# Editing a nanobody against ribosomal protein L14e

The target is L14e, a protein of the archaeal large (50S) ribosomal subunit.

Target sequence: MASIEVGRVCVKTAGREAGEKCVIIELIDENFVEVVGGSVKNRRCNISHLEPLEETLDVSGDVEAIKKDLESL

The starting binder is a 125-residue nanobody: EVQLVESGGGLVQPGGSLRLSCAASGVTLTIRMVGWFRQAPGKGREFVATHVSRNGVVRTNYADSVKGRFTISRDNAGNSVYLQMNSLRAEDTAVYYCLFLLIRGSSLLNVDTYWGQGTQVTVSS

Here is the predicted structure of the unmutated complex.
């Protein structure tokens, strides 16, 4: 089972960006994480609005490297 | 080639109901997520609902404006998604678009997103 963790690739399941891929870069609290992905800036995202996928990415690089890796998937 | 065809739109009085359908053809990949968006004249595209299925677990999400009135569902046999719209209001008037997200296999992330061409829903007395 895919878990909510730093590096987890997800799909957003609600809001204007539903259907877009993202990757978790920070766990904020029990309900929120910070994500990078799609055409939008990093932002807080409610975990209930994410569907975790099987893949993970190395998120130790800068945001642009992370976005490039995500797009290559 | 994947193709999506929406149907079920039309003119309905306030308080009425409609059921939208979106059928996919040419699908050879696992459909992970299906959804509906809508766009009213002069406004941006608005999220309506999504249905996500993974390992037999289904999760649905709805925009606050449609919760309790709209229900998204899916027919696995026909690769179809539905939007049951009850208690319709004038503000629900829009072109409704279906969305399919396909993922190839479990070991590779190959996400393809497809949009339908839209079906008009008009709620008017």
């Amino acid at each position: 089972m895919a878990s909510i963790e730093v590096g987890r690739v997800c799909v957003k399941t609600a809001g204007r960006e539903a259907g877009e891929k993202c990757v978790i870069i920070e766990l904020i609290d029990e309900n929120f994480v910070e994500v990078v992905g799609g055409s939008v800036k990093n932002r807080r995202c409610n975990i209930s609005h994410l569907e975790p996928l099987e893949e993970t990415l190395d998120v130790s690089g800068d945001v642009e490297a992370i976005k490039k890796d995500l797009e290559s998937l | 080639e994947v193709q999506l065809v929406e149907s079920g739109g039309g003119l309905v009085q306030p308080g009425g109901s409609l059921r939208l359908s979106c059928a996919a053809s040419g699908v050879t990949l696992t459909i992970r997520m299906v959804g509906w968006f809508r766009q009213a004249p002069g406004k941006g595209r608005e999220f309506v609902a999504t249905h996500v299925s993974r390992n037999g677990v289904v999760r649905t999400n709805y925009a606050d404006s449609v919760k309790g009135r709209f229900t998204i569902s899916r027919d696995n046999a026909g690769n179809s998604v539905y939007l049951q719209m009850n208690s319709l209001r004038a503000e629900d008037t829009a072109v409704y678009y279906c969305l399919f997200l396909l993922i190839r296999g479990s070991s590779l992330l190959n996400v393809d997103t497809y949009w339908g061409q839209g079906t008009q829903v008009t709620v008017s007395s």

The site includes target strand residues V11, K21 and E51, the loop from T13 to A18, and the stretch from L53 to E55. Numbering is sequential along each chain, not by an antibody scheme. All structures and binding outcomes here are predictions, with no experimental measurements behind them.

Edits are always to the binder, and each mutant is built on and compared with the current lead, initially the starting design.

## V111M

What is the verdict on V111M: tighter, looser or the same?

Result: The same, as predicted. In CDR3, valine rests against target K21, while methionine only grazes target V11 and G19. Neighbouring binder residues gain hydrogen bonds to target E54 and E55, but binder L101 loses target V11, so the changes may cancel. The lead stays.

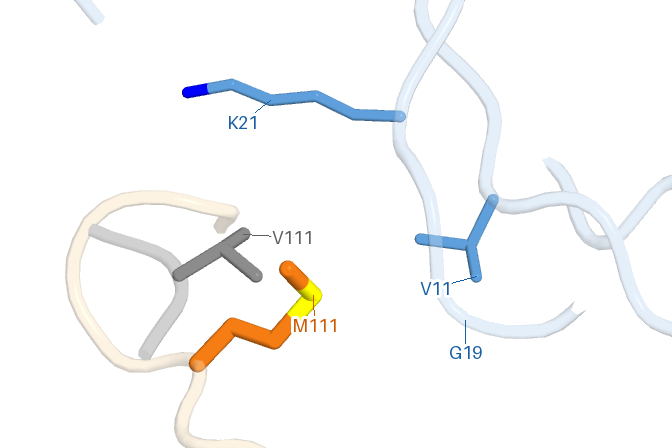
V111M near target V11, G19 and K21, with the old side chain gray, the new one orange and target residues blue. In every panel, a dashed line is a polar contact in that particular model; a bond that most other predictions lack is treated as absent in the text.

## S107A

Would S107A make the binder better?

Result: Probably, yes, by prediction. This CDR3 serine only brushes target E55, alanine makes no lasting contact, and binder F37 loses target R16. The contacts do not explain the gain. S107A enters the lead.

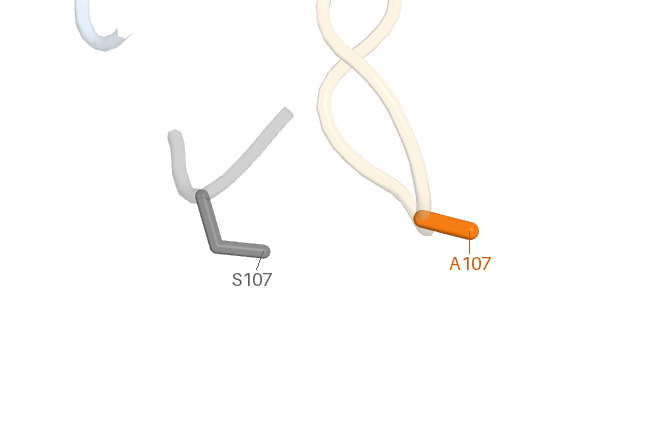
S107A, with the old binder overlaid on the new pose and no target residue close enough to draw.

## L109E

Would L109E change how strongly the binder holds the target?

Result: Yes, it is predicted to bind more weakly. The CDR3 leucine lies against target L53 and E55. Glutamate still touches L53 and forms hydrogen bonds with E54 and E55, but a negative charge beside two acids probably costs more than these repay.

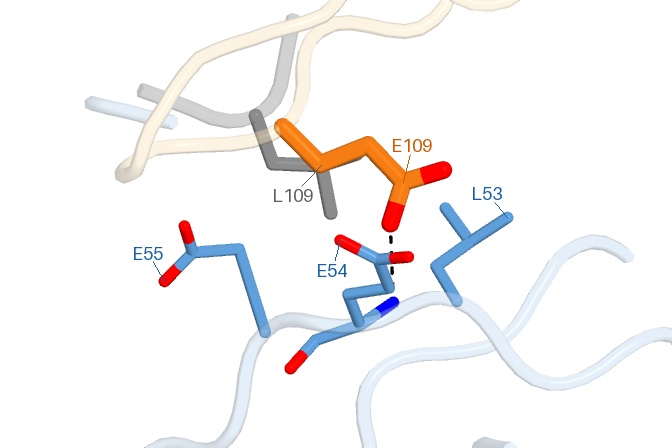
L109E with target L53, E54 and E55.

## T50L

If only improvements are worth keeping, does T50L qualify?

Result: It does not; predicted binding drops sharply. The CDR2 threonine sits against target T13 and hydrogen-bonds to its backbone. Leucine has no hydroxyl to make that bond, which may be why no reliable pose emerges.

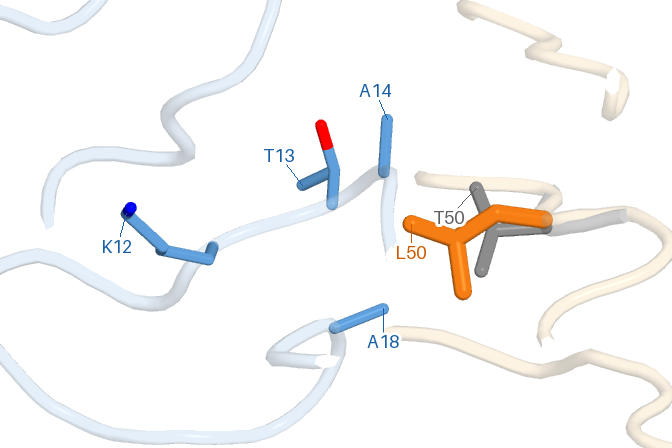
T50L overlaid on the earlier design's pose, near target K12, T13, A14 and A18.

## R54I

What should R54I do to complex formation?

Result: It is predicted to disfavour it strongly. The CDR2 arginine leans on target E51 and forms a salt bridge with it; the mutant cannot be placed with confidence. A branched, oily side chain may be a poor neighbour for that carboxylate.

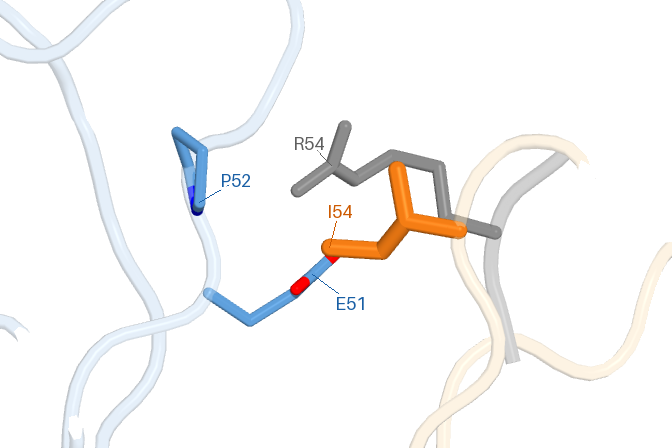
R54I overlaid on the earlier design's pose, beside target E51 and P52.

## R54H

Should R54H bind worse than the current lead?

Result: No, it is expected to bind better. Histidine gives up the salt bridge and only skims target E51, so that bridge is evidently dispensable. Unlike isoleucine, histidine remains polar, though the contacts do not show why it beats arginine. R54H joins S107A in the lead.

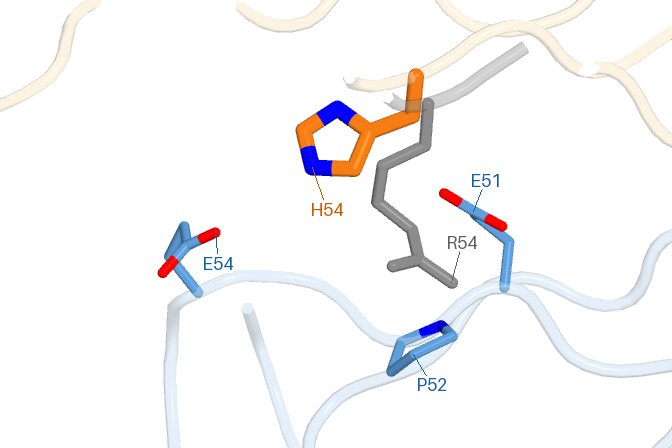
R54H with target E51, P52 and E54.

## V52W

Is V52W tighter, looser or unchanged?

Result: Far looser, by prediction. The CDR2 valine nestles against target T13 and E51. With tryptophan there is no dependable pose, suggesting that its large rings do not fit.

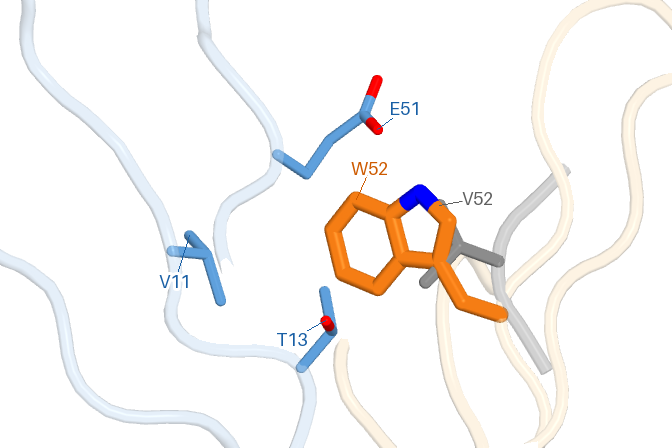
V52W with target V11, T13 and E51.

## R32K/L101N

Would R32K/L101N improve the binder?

Result: Probably not; the model looks far worse. In CDR1, R32 touches target E51, forms a salt bridge with it and hydrogen-bonds to the P52 backbone. In CDR3, L101 covers target V11 and G19. The mutant has no credible pose. Lysine's shorter reach or asparagine's polarity could be responsible; the pair cannot tell us which.

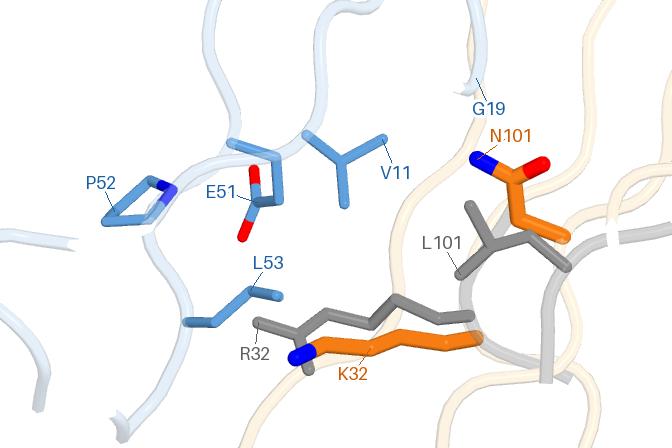
R32K/L101N with target V11, G19, E51, P52 and L53.

## V111L

Would V111L bind any differently from the current lead?

Result: No, predicted binding is essentially unchanged. Leucine rests against target K21 just as valine does. Together with methionine, this suggests a position tolerant of several hydrophobic shapes. Valine stays.

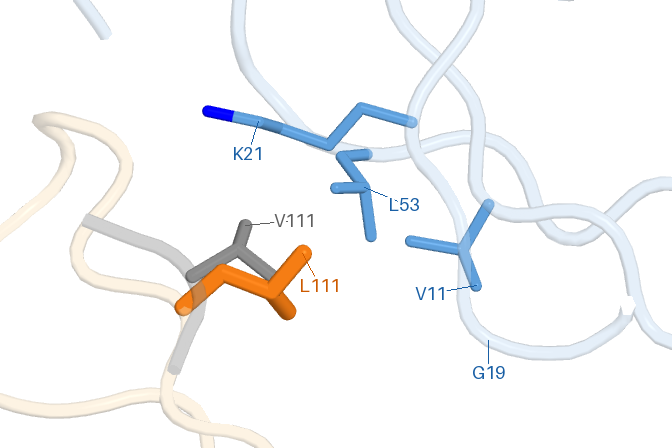
V111L with target V11, G19, K21 and L53.

## I103K

Does I103K earn a place as an improvement?

Result: It does not; computed binding falls steeply. This CDR3 isoleucine has only a glancing contact with target L53, yet lysine leaves no trustworthy pose. So light a contact explains little; perhaps isoleucine helps shape the loop.

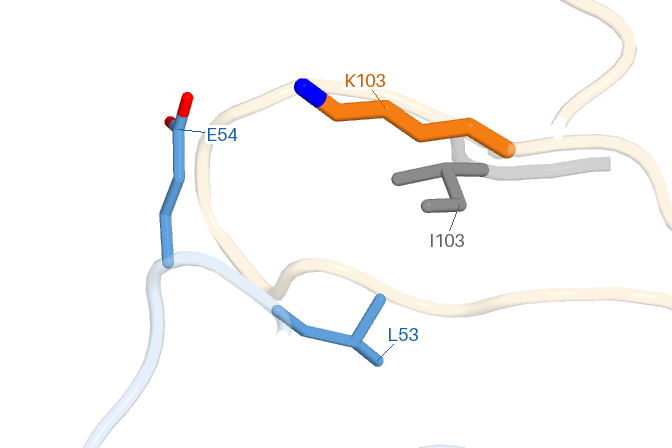
I103K near target L53 and E54.

## R32P/N110T

How would R32P/N110T affect complex formation?

Result: The complex is predicted to be less favoured. Proline loses arginine's contacts with target E51 and P52, while CDR3 position 110 grazes target L73 either way. Binder M33 gains target A18 and binder H54 bonds to E51, but binder N61 loses its hydrogen bond to target T13. The lost contacts at 32 are a plausible cause, though neither edit is isolated.

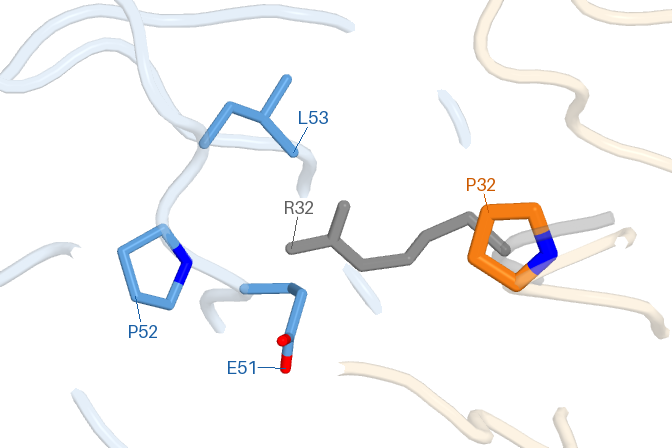
R32P with target E51, P52 and L53.

## T50A

Should we expect T50A to bind worse than the current lead?

Result: Yes, far worse in the prediction, with no settled pose. Alanine, like leucine, cannot reproduce threonine's hydrogen bond to the target T13 backbone. Since smaller and larger replacements both suffer, bulk alone seems an unlikely explanation.

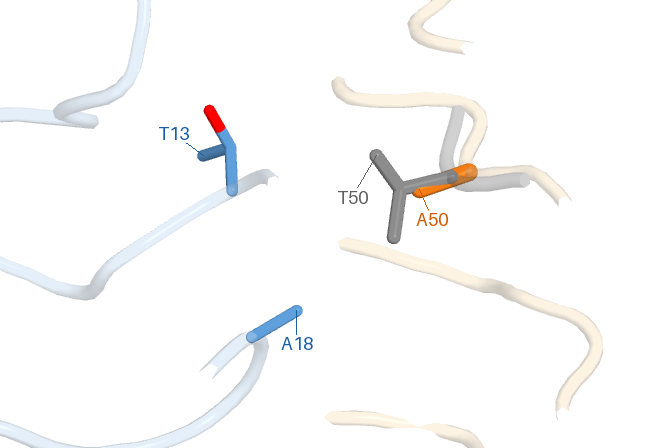
T50A overlaid on the earlier design's pose, near target T13 and A18.

## L101Y

Does L101Y tighten binding, loosen it or leave it alone?

Result: It is predicted to loosen it greatly. Tyrosine covers target V11 and G19 as leucine does, and binder H54 gains a hydrogen bond to target E51. These contacts do not account for the drop; the larger, polar-tipped ring may fit awkwardly.

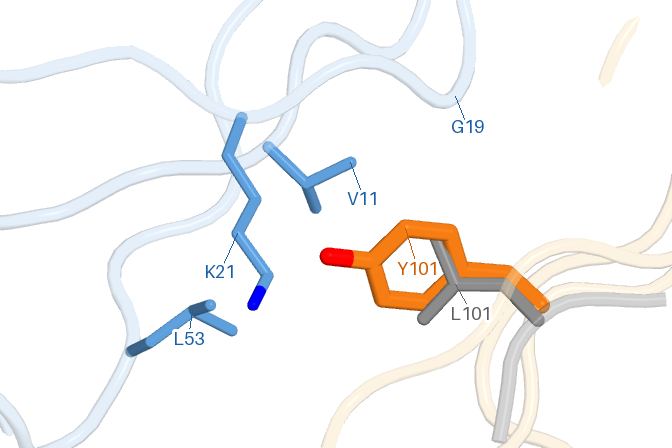
L101Y with target V11, G19, K21 and L53.

## R32K/L99N

Would R32K/L99N make a better binder?

Result: Probably not; it is modelled as far worse. The lead's R32 engages target E51 and P52, and CDR3 L99 lightly touches target A18. The mutant finds no convincing pose. Both R32K pairs fare badly, but each also swaps a leucine for asparagine, so blame remains unassigned.

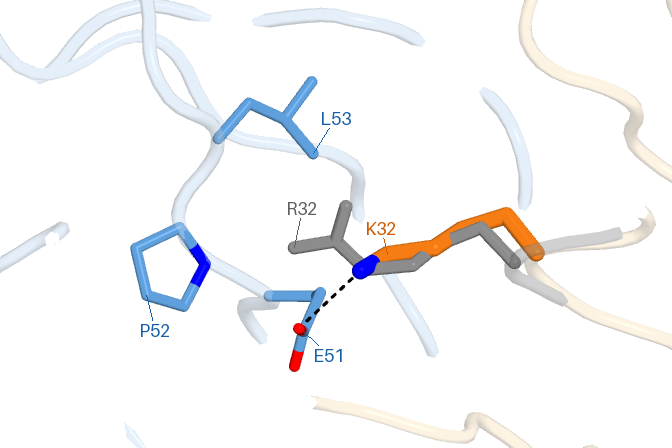
R32K with target E51, P52 and L53.

## T113Y

Would T113Y alter the binder's hold on the target?

Result: Yes, the predicted hold is much weaker. The CDR3 threonine scarcely reaches target G19, whereas tyrosine presses against it and hydrogen-bonds to its backbone. Binder L109 also gains a backbone hydrogen bond to target E55. The added contacts leave the loss unexplained.

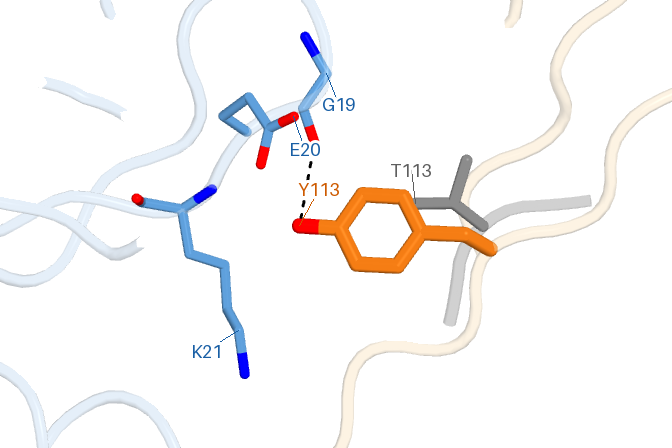
T113Y with target G19, E20 and K21.

## L29G/R32M

Does L29G/R32M qualify as an improvement?

Result: It does; predicted binding goes up. CDR1 position 29 has no persistent target contact before or after. Methionine trades arginine's salt bridge and hydrogen bond for packing across target V11, E51 and L53, plausibly suiting that partly hydrophobic patch. Binder H54 now hydrogen-bonds to E51 and binder F37 regains target R16, while binder N61 loses its bond to target T13. Neither edit can take sole credit, and both enter the lead.

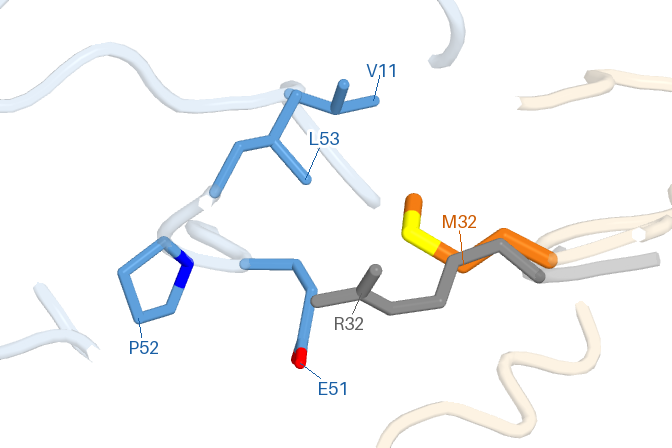
R32M with target V11, E51, P52 and L53.

## L99A

What does L99A do to complex formation?

Result: It is predicted to disfavour it. Alanine loses leucine's faint contact with target A18. Binder L108 gains a backbone hydrogen bond to target E55, but binder F37 loses target R16. Leucine may help support the surrounding packing.

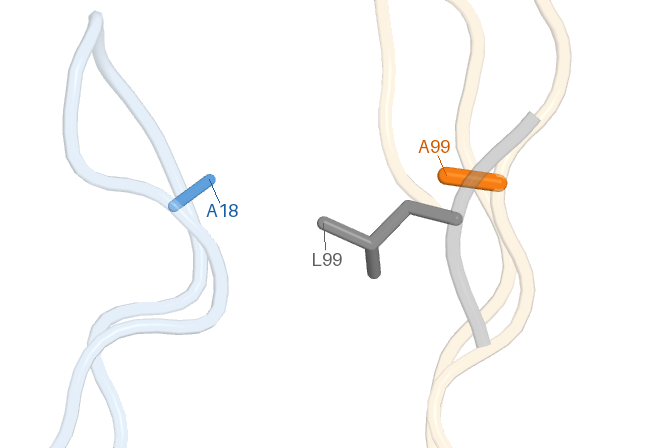
L99A with target A18.

## T50E

Should T50E bind worse than the current lead?

Result: Yes, it is expected to bind far worse, and its pose is unresolved. Threonine's snug contact and hydrogen bond with target T13 are apparently beyond a long, charged glutamate, as they are beyond leucine and alanine.

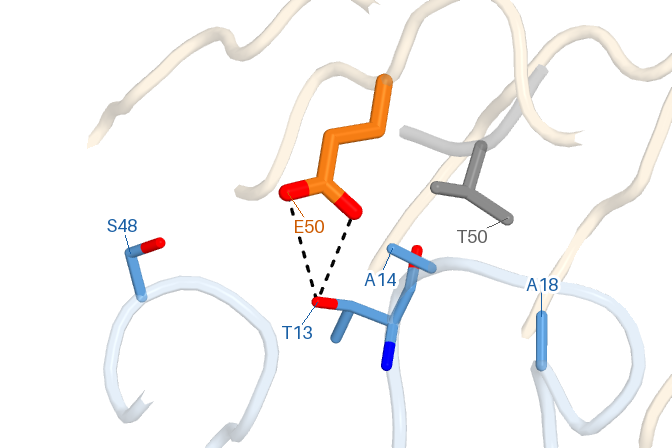
T50E with target T13, A14, A18 and S48.

## The final design and what the target wants

The best design carries L29G/R32M/R54H/S107A. It is predicted to bind far better than the start, with moderate confidence in the modelled interface.

Final sequence: EVQLVESGGGLVQPGGSLRLSCAASGVTGTIMMVGWFRQAPGKGREFVATHVSHNGVVRTNYADSVKGRFTISRDNAGNSVYLQMNSLRAEDTAVYYCLFLLIRGSALLNVDTYWGQGTQVTVSS

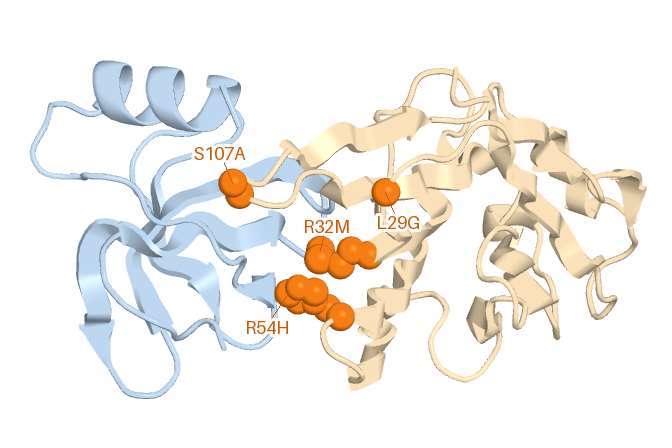
The final complex, with the target pale blue, the binder pale orange and side chains that differ from the start as orange spheres.

At target T13, the predictions favour the binder's small, hydrogen-bonding T50, flanked by compact V52 and by M33. Framework F37, F47 and N61 cover the rest of that target loop, although they are never edited.

Around target E51, they favour polar H54 beside R59, which supplies a salt bridge and bonds to the target backbone at S48 and L50. Extra salt bridges appear unnecessary: hydrophobic M32, in the company of G29, spans target V11, E51 and L53.

In CDR3, they favour aliphatic side chains: L101 over target V11 and G19, L109 against target L53, and L99 and I103 despite their light contacts. Alanine is preferred to serine at 107, while valine, leucine and methionine serve about equally at 111.

The predictions argue against large aromatics at 52, 101 and 113, isoleucine at 54, lysine at 103, glutamate at 109, and all three tested replacements of T50. Here, added contacts alone are no guarantee of better predicted binding.